# Designing a minibinder for the glycine–tRNA ligase beta subunit

The binder covers a largely helical face of its target, the glycine–tRNA ligase beta subunit from Pseudomonadota. This surface mixes nonpolar and charged side chains and is bordered by a methionine-containing loop. The 75-residue binder lays two helices across it.

Target sequence: MSYFRTLEEAAALAAANKRVSNILAKADDPVHASLQAALLKDPAEITLATHLVVLLEKLQPMFETGRYQDALVELAALREPVDAFFDSVMVMAEDNQVRVNRLTLLSQLRELFLQVADISLLQ

Starting binder: DDDDDEARRAAILRVIERLENFLDFFLEVQEARRRRRDDDDDDERLERYFRRRIRAYRDAFFASLDIAIAILSNQ

Structure prediction before any mutation:
Amino acid sequence: MSYFRTLEEAAALAAANKRVSNILAKADDPVHASLQAALLKDPAEITLATHLVVLLEKLQPMFETGRYQDALVELAALREPVDAFFDSVMVMAEDNQVRVNRLTLLSQLRELFLQVADISLLQ
Amino acid sequence: DDDDDEARRAAILRVIERLENFLDFFLEVQEARRRRRDDDDDDERLERYFRRRIRAYRDAFFASLDIAIAILSNQ
Repeated sequence: MSYFRTLEEAAALAAANKRVSNILAKADDPVHASLQAALLKDPAEITLATHLVVLLEKLQPMFETGRYQDALVELAALREPVDAFFDSVMVMAEDNQVRVNRLTLLSQLRELFLQVADISLLQ
Repeated sequence: DDDDDEARRAAILRVIERLENFLDFFLEVQEARRRRRDDDDDDERLERYFRRRIRAYRDAFFASLDIAIAILSNQ
């Protein structure tokens, strides 16, 4: 039953922080789950968004060929964009559209790591 | 090989745990900043505390990522 234990562990951890999941889910509009580029005003915001778009495309062949170590190495390049974003960007902006877009960006960051973890744990 | 599989799974789950902790604290701080009134200006000390804690969570997350990479490279 190690397959079920592995899936249960991954699913439980992904759901373990219900506050993070609830906040990010309320920010996401299922019809508009993509970033709105016109609302990316802060340079750190733009840089992080650009890295995430590139990584999503780059990682897909690594997932398909089981290159999880290579995928994690690529994700480590997010350190500097993440440092800049979390240091300078006010995610809870007063403007609702800007706030939702910034929360969507965080959701995409989170989901990218969750996808690598889900695939890696399944083998 | 069972021990290697256990170490790999634990390292990956640790990355996710540290990411969730980082985002959780960050969002908590963002809500606290949003609720604070403009004229309630205490708070260079509070902001230094928030920034230090956010950095600590971020560093723990990326450290866990480095560990996971090292573990996977041995397999």

All structures and binding outcomes here are computed, not measured. Each round makes several swaps in the baseline, the best binder so far, so no single swap can take sure credit or blame. Residues are the binder's unless assigned to the target.

## The helical face and the bordering loop

Round 1. Is the version with Ile12 to Leu, Phe22 to Ile and Leu65 to Trp a better binder than the baseline?

Result: No, it is predicted to be far poorer. The pose shifts. Leu12 trades target Ala117 and Leu121 for Val116 and Ser120, and Ile22 loses the ring's contact with target Val82 and Phe86. Trp65 leaves target Leu72 and Ala76 for Leu78 and Arg79, perhaps too bulky for leucine's place.

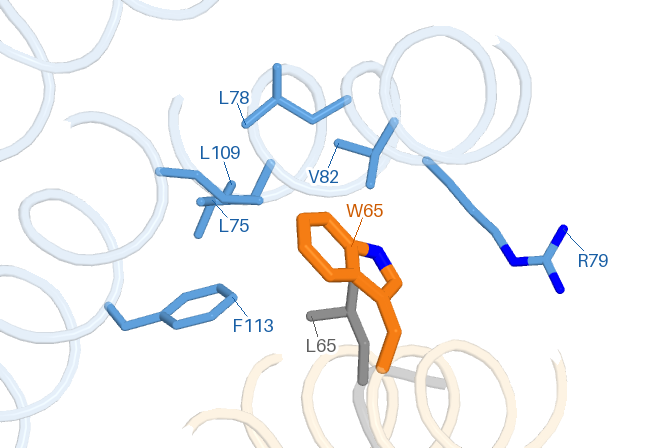
Leu65 to Trp near target Leu78, Arg79 and Phe113, with the old binder overlaid on the new pose; close-ups show old side chains gray, new ones orange and target residues blue. The close-ups each come from a single predicted structure, whose polar contacts are dashed; a bond that most other predictions lack is treated as absent in the text.

Round 2. With Arg9 to Gln, Glu28 to Gln and Leu72 to Trp, is binding stronger or weaker?

Result: Neither; predicted binding is about equivalent, and the baseline stays. Gln9 removes a positive charge near target Arg5, while Gln28 gives up the salt bridge to target Arg19. Trp72 keeps target Tyr68 and reaches target Leu72 and Ser120. Gains and losses may cancel.

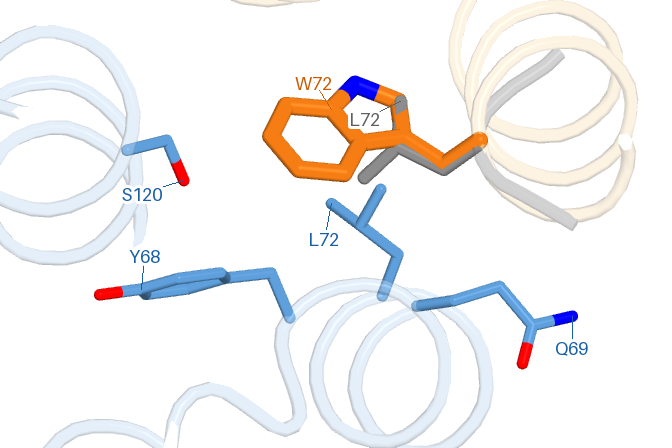
Leu72 to Trp beside target Tyr68, Gln69, Leu72 and Ser120.

Round 3. Any binding penalty from Glu28 to Ala, Gln30 to Tyr and Arg58 to Pro?

Result: Yes, a large predicted penalty, with no reliable placement on the target. In the baseline, Gln30 hydrogen-bonds to the target's loop backbone at Val91 and Met92, while Glu28 and Arg58 pair with target Arg19 and Asp83. Proline may also disrupt the second helix.

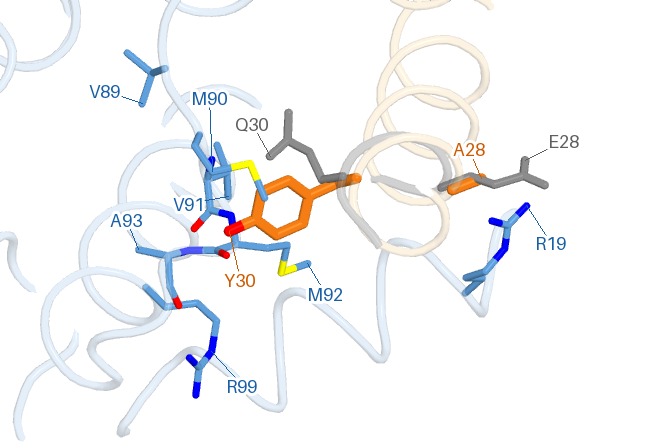
Gln30 to Tyr and Glu28 to Ala, overlaid on the baseline pose near target Arg19, Val91 and Met92.

Round 4. Do Arg8 to Lys, Phe26 to Ala and Phe62 to Leu make a better binder?

Result: No, a much poorer one is expected, and its position is uncertain. The baseline's Arg8 hydrogen-bonds to the backbone of target Ser120. Phe26 rests against target Phe86, Val91 and Leu106, and Phe62 against target Leu78, Arg79 and Val82. Removing both rings probably leaves these patches underfilled.

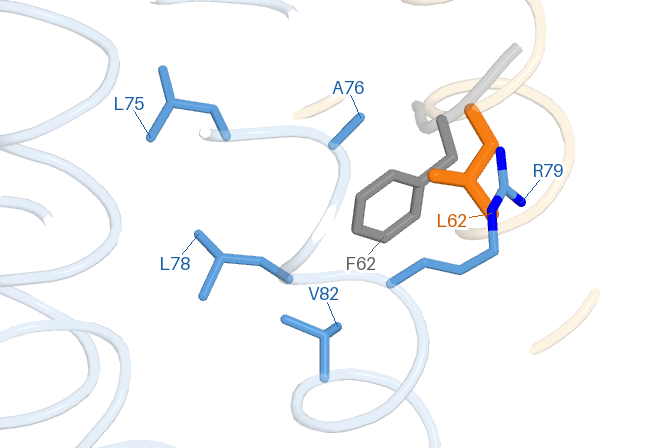
Phe62 to Leu, overlaid on the baseline pose near target Leu78, Arg79 and Val82.

## The first helix and its neighbors

Round 5. Which describes the variant with Ile12 to Leu, Leu13 to Tyr and Phe61 to Tyr: stronger or weaker?

Result: Far weaker, by prediction. Leu12 again leaves target Ala117 and Leu121, suggesting that isoleucine's branching fits better there. Tyr13 makes no lasting contact where leucine meets target Glu9, Leu13 and Leu121. Tyr61 preserves the contact with target Phe113.

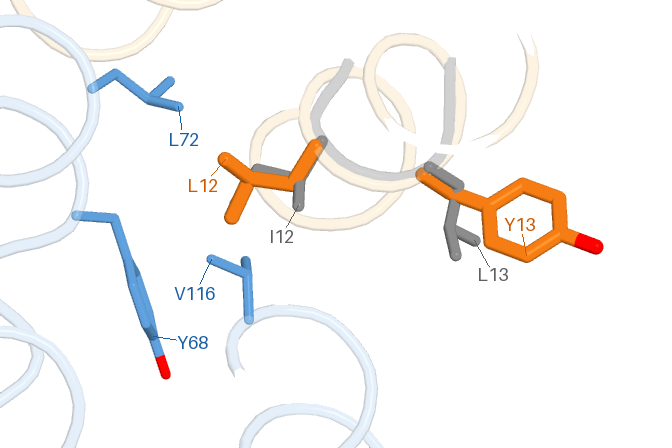
Leu13 to Tyr and Ile12 to Leu with target Tyr68, Leu72 and Val116, the old binder overlaid on the new pose.

Round 6. Is there a penalty for Leu13 to Tyr, Leu19 to Phe and Gln30 to Arg?

Result: Yes, a heavy computed penalty, and no dependable binding arrangement emerges. All the swaps enlarge interface residues, including Leu19, which lies against target Arg110 and Phe113 in the baseline. Crowding is plausible, as is repulsion between Arg30 and nearby target arginines.

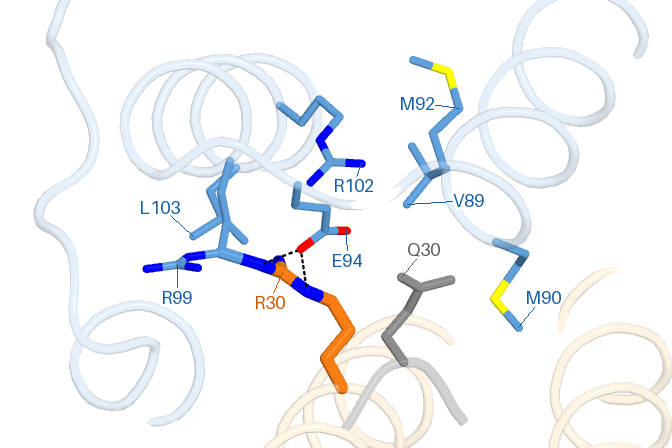
Gln30 to Arg near target Met90, Met92, Arg99 and Arg102.

Round 7. Is the binder better with Ile16 to Val, Glu20 to Asp and Leu27 to Lys?

Result: No, it is predicted to be poorer. The shorter Val16 only grazes target Phe113, Leu114 and Ala117, where isoleucine fits closely. Asp20 keeps the salt bridge to target Arg110 and adds one to target Lys26, but loses target Asn17. Lys27 abandons target Ile23. Lost nonpolar contact may outweigh the added charge pairing.

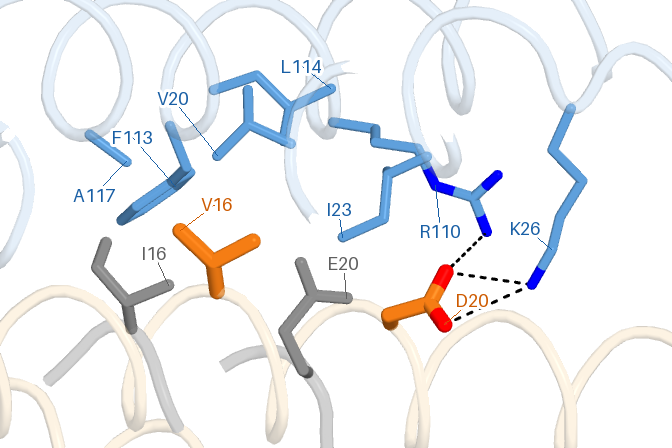
Glu20 to Asp and Ile16 to Val with target Lys26, Arg110, Phe113 and Ala117.

Round 8. Do Leu19 to Phe, Glu28 to Asp and Arg34 to Lys strengthen or weaken binding?

Result: They weaken predicted binding. Phe19 adds target Leu109 to leucine's contacts, but Ile16 loses target Phe113, possibly displaced by the ring. Asp28 no longer pairs with target Arg19, and Lys34 leaves a positive charge near target Arg99.

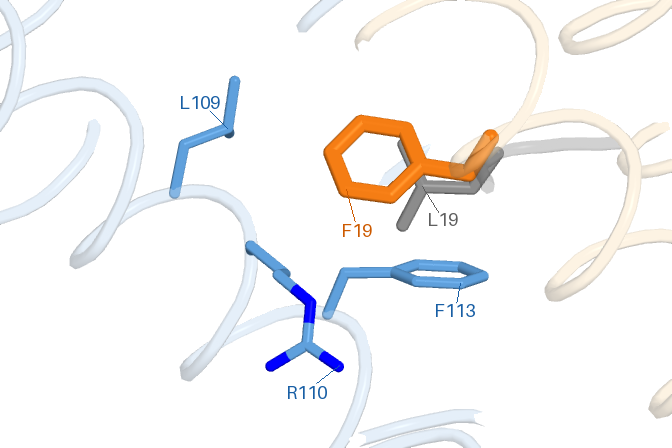
Leu19 to Phe beside target Leu109, Arg110 and Phe113.

Round 9. Any penalty from Ala60 to Leu, Phe62 to Trp and Ser73 to Ala?

Result: None; they bring a predicted bonus, and this variant becomes the baseline. Trp62 keeps phenylalanine's contacts with target Leu78, Arg79 and Val82 and adds a hydrogen bond to target Asp83. An indole suits such a site, offering a broad ring and an NH donor. Leu60 stays clear of the target, and Ala73 only brushes target Gln69. Trp62 is the likeliest contributor, though it is not tested alone.

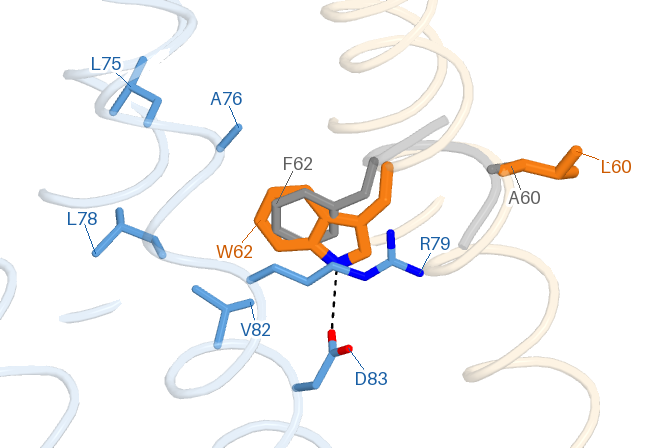
Phe62 to Trp and Ala60 to Leu with target Leu78, Arg79, Val82 and Asp83.

Round 10. Does the version with Val15 to Gln, Ile16 to Leu and Leu23 to Ala bind better?

Result: No, far worse in the prediction, with no trustworthy pose. Gln15 introduces a polar group near target Phe113, and Leu16 reshapes the side chain against target Phe113, Leu114 and Ala117. Ala23 probably cannot fill leucine's space between target Val20, Phe86 and Arg110.

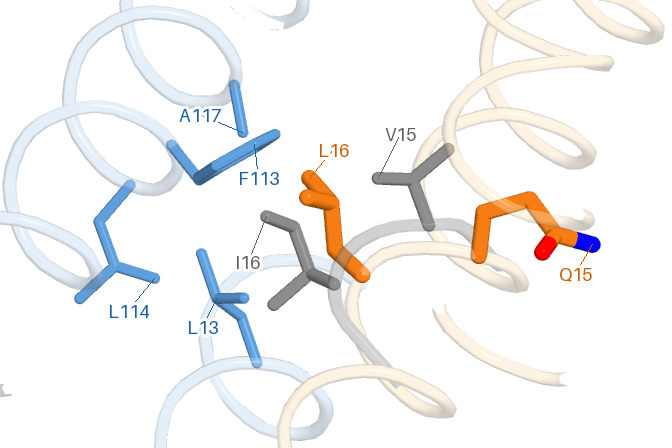
Ile16 to Leu and Val15 to Gln, overlaid on the baseline pose near target Phe113, Leu114 and Ala117.

## The middle and rim of the interface

Round 11. Stronger or weaker: the variant with Leu27 to Phe, Phe61 to Asn and Leu72 to Asn?

Result: Much weaker, as modelled. Phe27 reaches beyond target Ile23 toward Met92, Leu103 and Leu106, but Gln30 loses its hydrogen bonds to the loop. Asn61 scarcely meets target Phe113, and Asn72 leaves target Tyr68 and Gln69. The wider reach of Phe27 apparently cannot compensate.

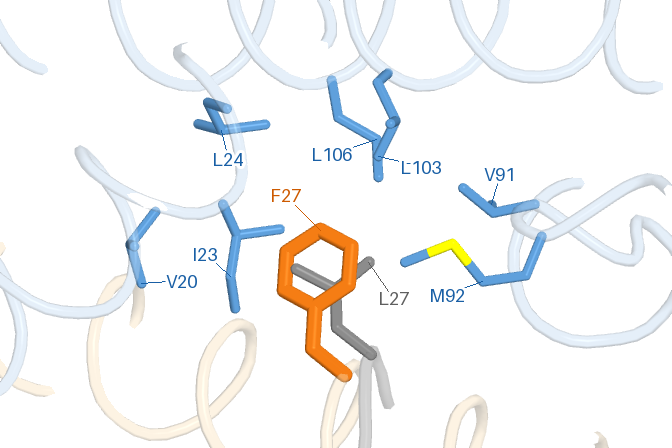
Leu27 to Phe among target Ile23, Met92, Leu103 and Leu106.

Round 12. Do Arg9 to His, Leu23 to Glu and Arg55 to Gln carry a penalty?

Result: Yes, a large predicted one. The binder adopts a different pose. His9 loses arginine's hydrogen bonds to the backbone of target Leu121 and Gln123. Glu23 leaves target Val20, Phe86 and Arg110 for Ile23, plausibly because burying a carboxylate is costly. Position 55 has no stable contact either way.

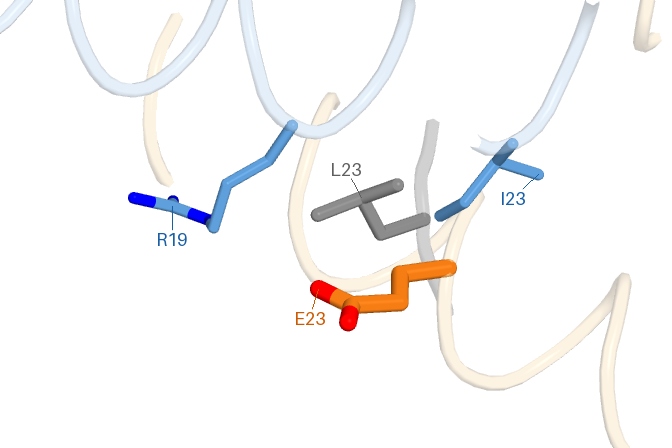
Leu23 to Glu near target Arg19 and Ile23, with the old binder overlaid on the new pose.

Round 13. Is the version with Ala32 to Ile, Arg34 to Ala and Arg35 to Glu a better binder?

Result: Yes, it is predicted to be better, and it becomes the baseline. Ala34 only skims target Met90 and Met92, but it removes a positive charge near target Arg99. Relieved repulsion may explain the gain. Positions 32 and 35 stay off the target, so contacts do not reveal their role. Farther away, Glu20 gains hydrogen bonds to target Asn17.

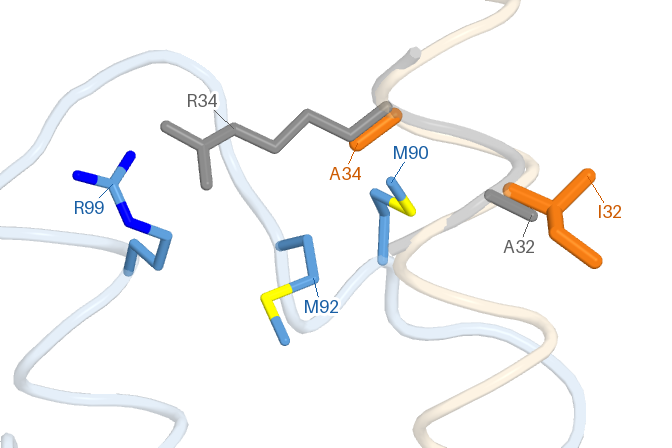
Arg34 to Ala and Ala32 to Ile with target Met90, Met92 and Arg99.

Round 14. With Arg8 to Lys, Leu65 to Arg and Leu72 to Tyr, is binding stronger or weaker?

Result: Predicted binding is far weaker. Lys8 loses arginine's hydrogen bonds to the backbone of target Ser120 and Gln123. Arg65 bonds to the backbone of target Leu72 and Val73, but puts a charge in a nonpolar site, which is probably unfavorable. Tyr72 trades target Tyr68 for target Leu72.

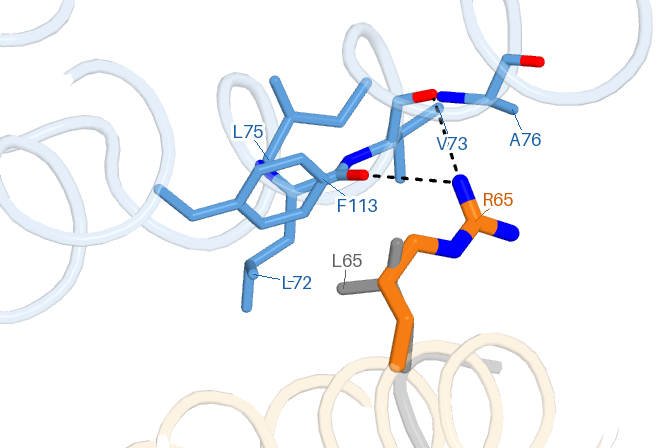
Leu65 to Arg beside target Leu72, Val73, Leu75 and Ala76.

Round 15. Any penalty from Leu13 to Met, Leu23 to Val and Arg33 to Glu?

Result: Yes, a penalty is expected. Met13 retains target Glu9 and Leu121, but Glu33 loses target Met90. Val23 keeps target Arg110 and picks up Leu106 while losing Val20 and Phe86, suggesting that this site needs leucine's reach.

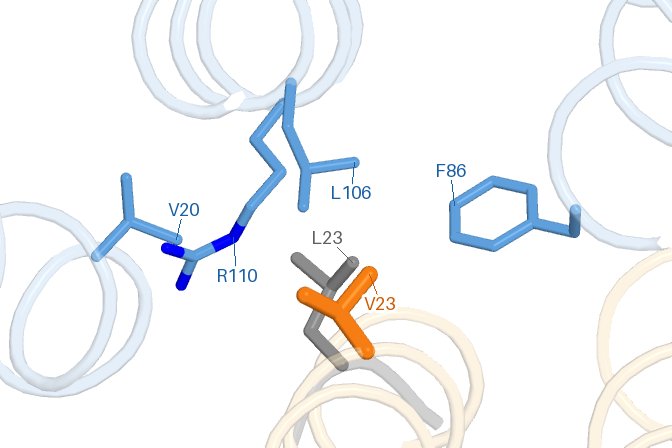
Leu23 to Val with target Val20, Phe86, Leu106 and Arg110.

## Nonpolar patches and their polar borders

Round 16. Do Arg9 to Leu, Phe26 to Ala and Leu27 to Arg give a better binder?

Result: No, a far poorer one by prediction. The pose moves, and Leu9 cannot keep the salt bridge to target Glu9. Ala26 holds target Phe86 but loses Val91, while Arg27 leaves target Val20 and Ile23. A smaller side chain and a charged one probably both suit this nonpolar stretch badly.

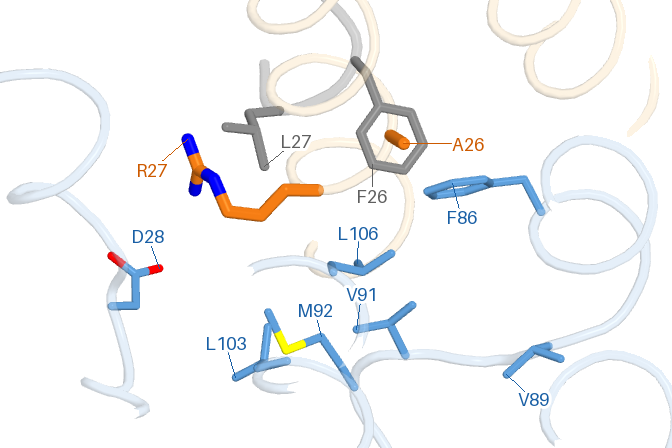
Leu27 to Arg and Phe26 to Ala near target Asp28, Phe86, Val91 and Met92.

Round 17. Is the variant with Glu20 to Ala, Glu28 to Ile and Leu65 to Val stronger or weaker?

Result: Neither; computed binding is roughly equivalent, so the baseline stays. Ala20 gives up the bonds to target Asn17 and Arg110. Ile28 touches target Arg19 without a salt bridge, and Val65 keeps only target Leu72. The contacts do not explain the tie, but these salt bridges appear dispensable.

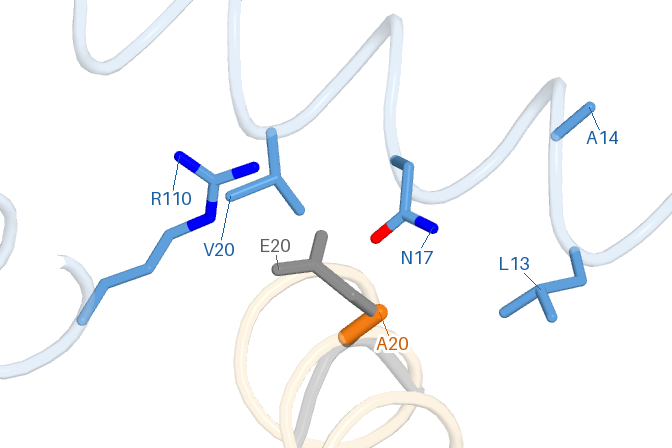
Glu20 to Ala near target Leu13, Asn17, Val20 and Arg110.

Round 18. Is there a penalty for Leu13 to Tyr, Arg55 to Gln and Leu65 to Gly?

Result: Yes, a predicted penalty. Tyr13 keeps target Glu9 and Leu121 here, and Gln55 stays off the interface. Gly65 loses target Leu72, Leu75 and Ala76. Glycine offers no side chain and tends to loosen helices, making it a plausible cause.

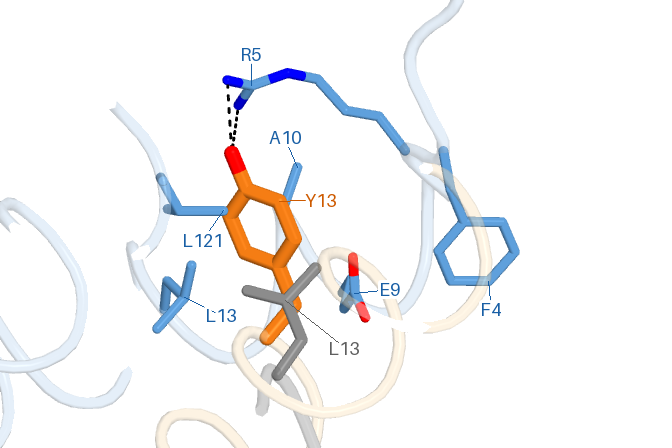
Leu13 to Tyr beside target Glu9, Leu13 and Leu121.

Round 19. Is the binder better with Asp5 to Thr, Ile16 to Val and Gln30 to Leu?

Result: No, it is modelled as poorer. Position 5 only brushes target Gln123 either way. Val16 keeps target Phe113 but loses Ala10, Leu13, Leu114 and Ala117, again apparently too short. Leu30 still touches the loop but cannot make glutamine's hydrogen bond to the backbone of target Val91.

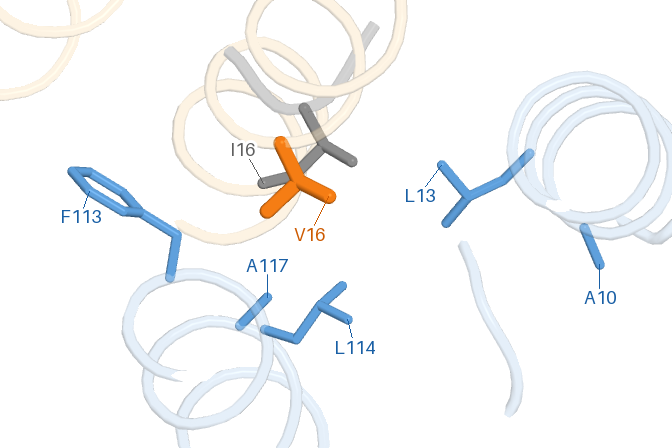
Ile16 to Val with target Ala10, Leu13, Phe113, Leu114 and Ala117.

## What this target wants from a binder

The best design comes from round 13. It carries Ala32 to Ile, Arg34 to Ala and Arg35 to Glu, along with Ala60 to Leu, Phe62 to Trp and Ser73 to Ala from round 9. It is predicted to bind better than the start, and its interface is modelled with confidence.

Final binder: DDDDDEARRAAILRVIERLENFLDFFLEVQEIRAERRDDDDDDERLERYFRRRIRAYRDLFWASLDIAIAILANQ

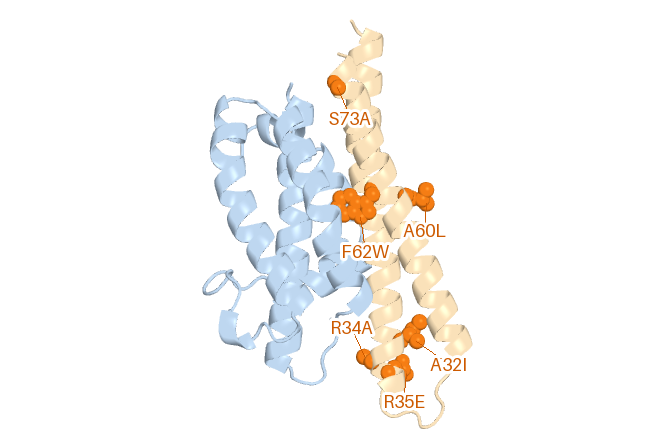
The whole final complex, with the target pale blue, the binder pale orange and side chains that differ from the start as orange spheres.

Allowing for the grouped swaps, the predictions favor a closely fitted nonpolar stripe on the first helix. Ile12 and Ile16 lie near target Ala117, with Leu13 and Leu19 alongside. Leu23 and Leu27 meet target Val20, and Phe22 and Phe26 meet target Phe86. On the second helix, they favor Phe61 against target Phe113, a hydrogen-bonding Trp62 beside target Asp83, and a medium aliphatic residue, leucine or valine, at position 65.

At the edges, the predictions favor Arg8 and Gln30 for bonding to the target's backbone, and no positive charge at position 34, near target Arg99. The salt bridges of Glu20 and Glu28 appear more negotiable. They argue against shrinking positions 16, 23 and 26, placing charges at 23, 27 or 65, and assuming that leucine can stand in for isoleucine.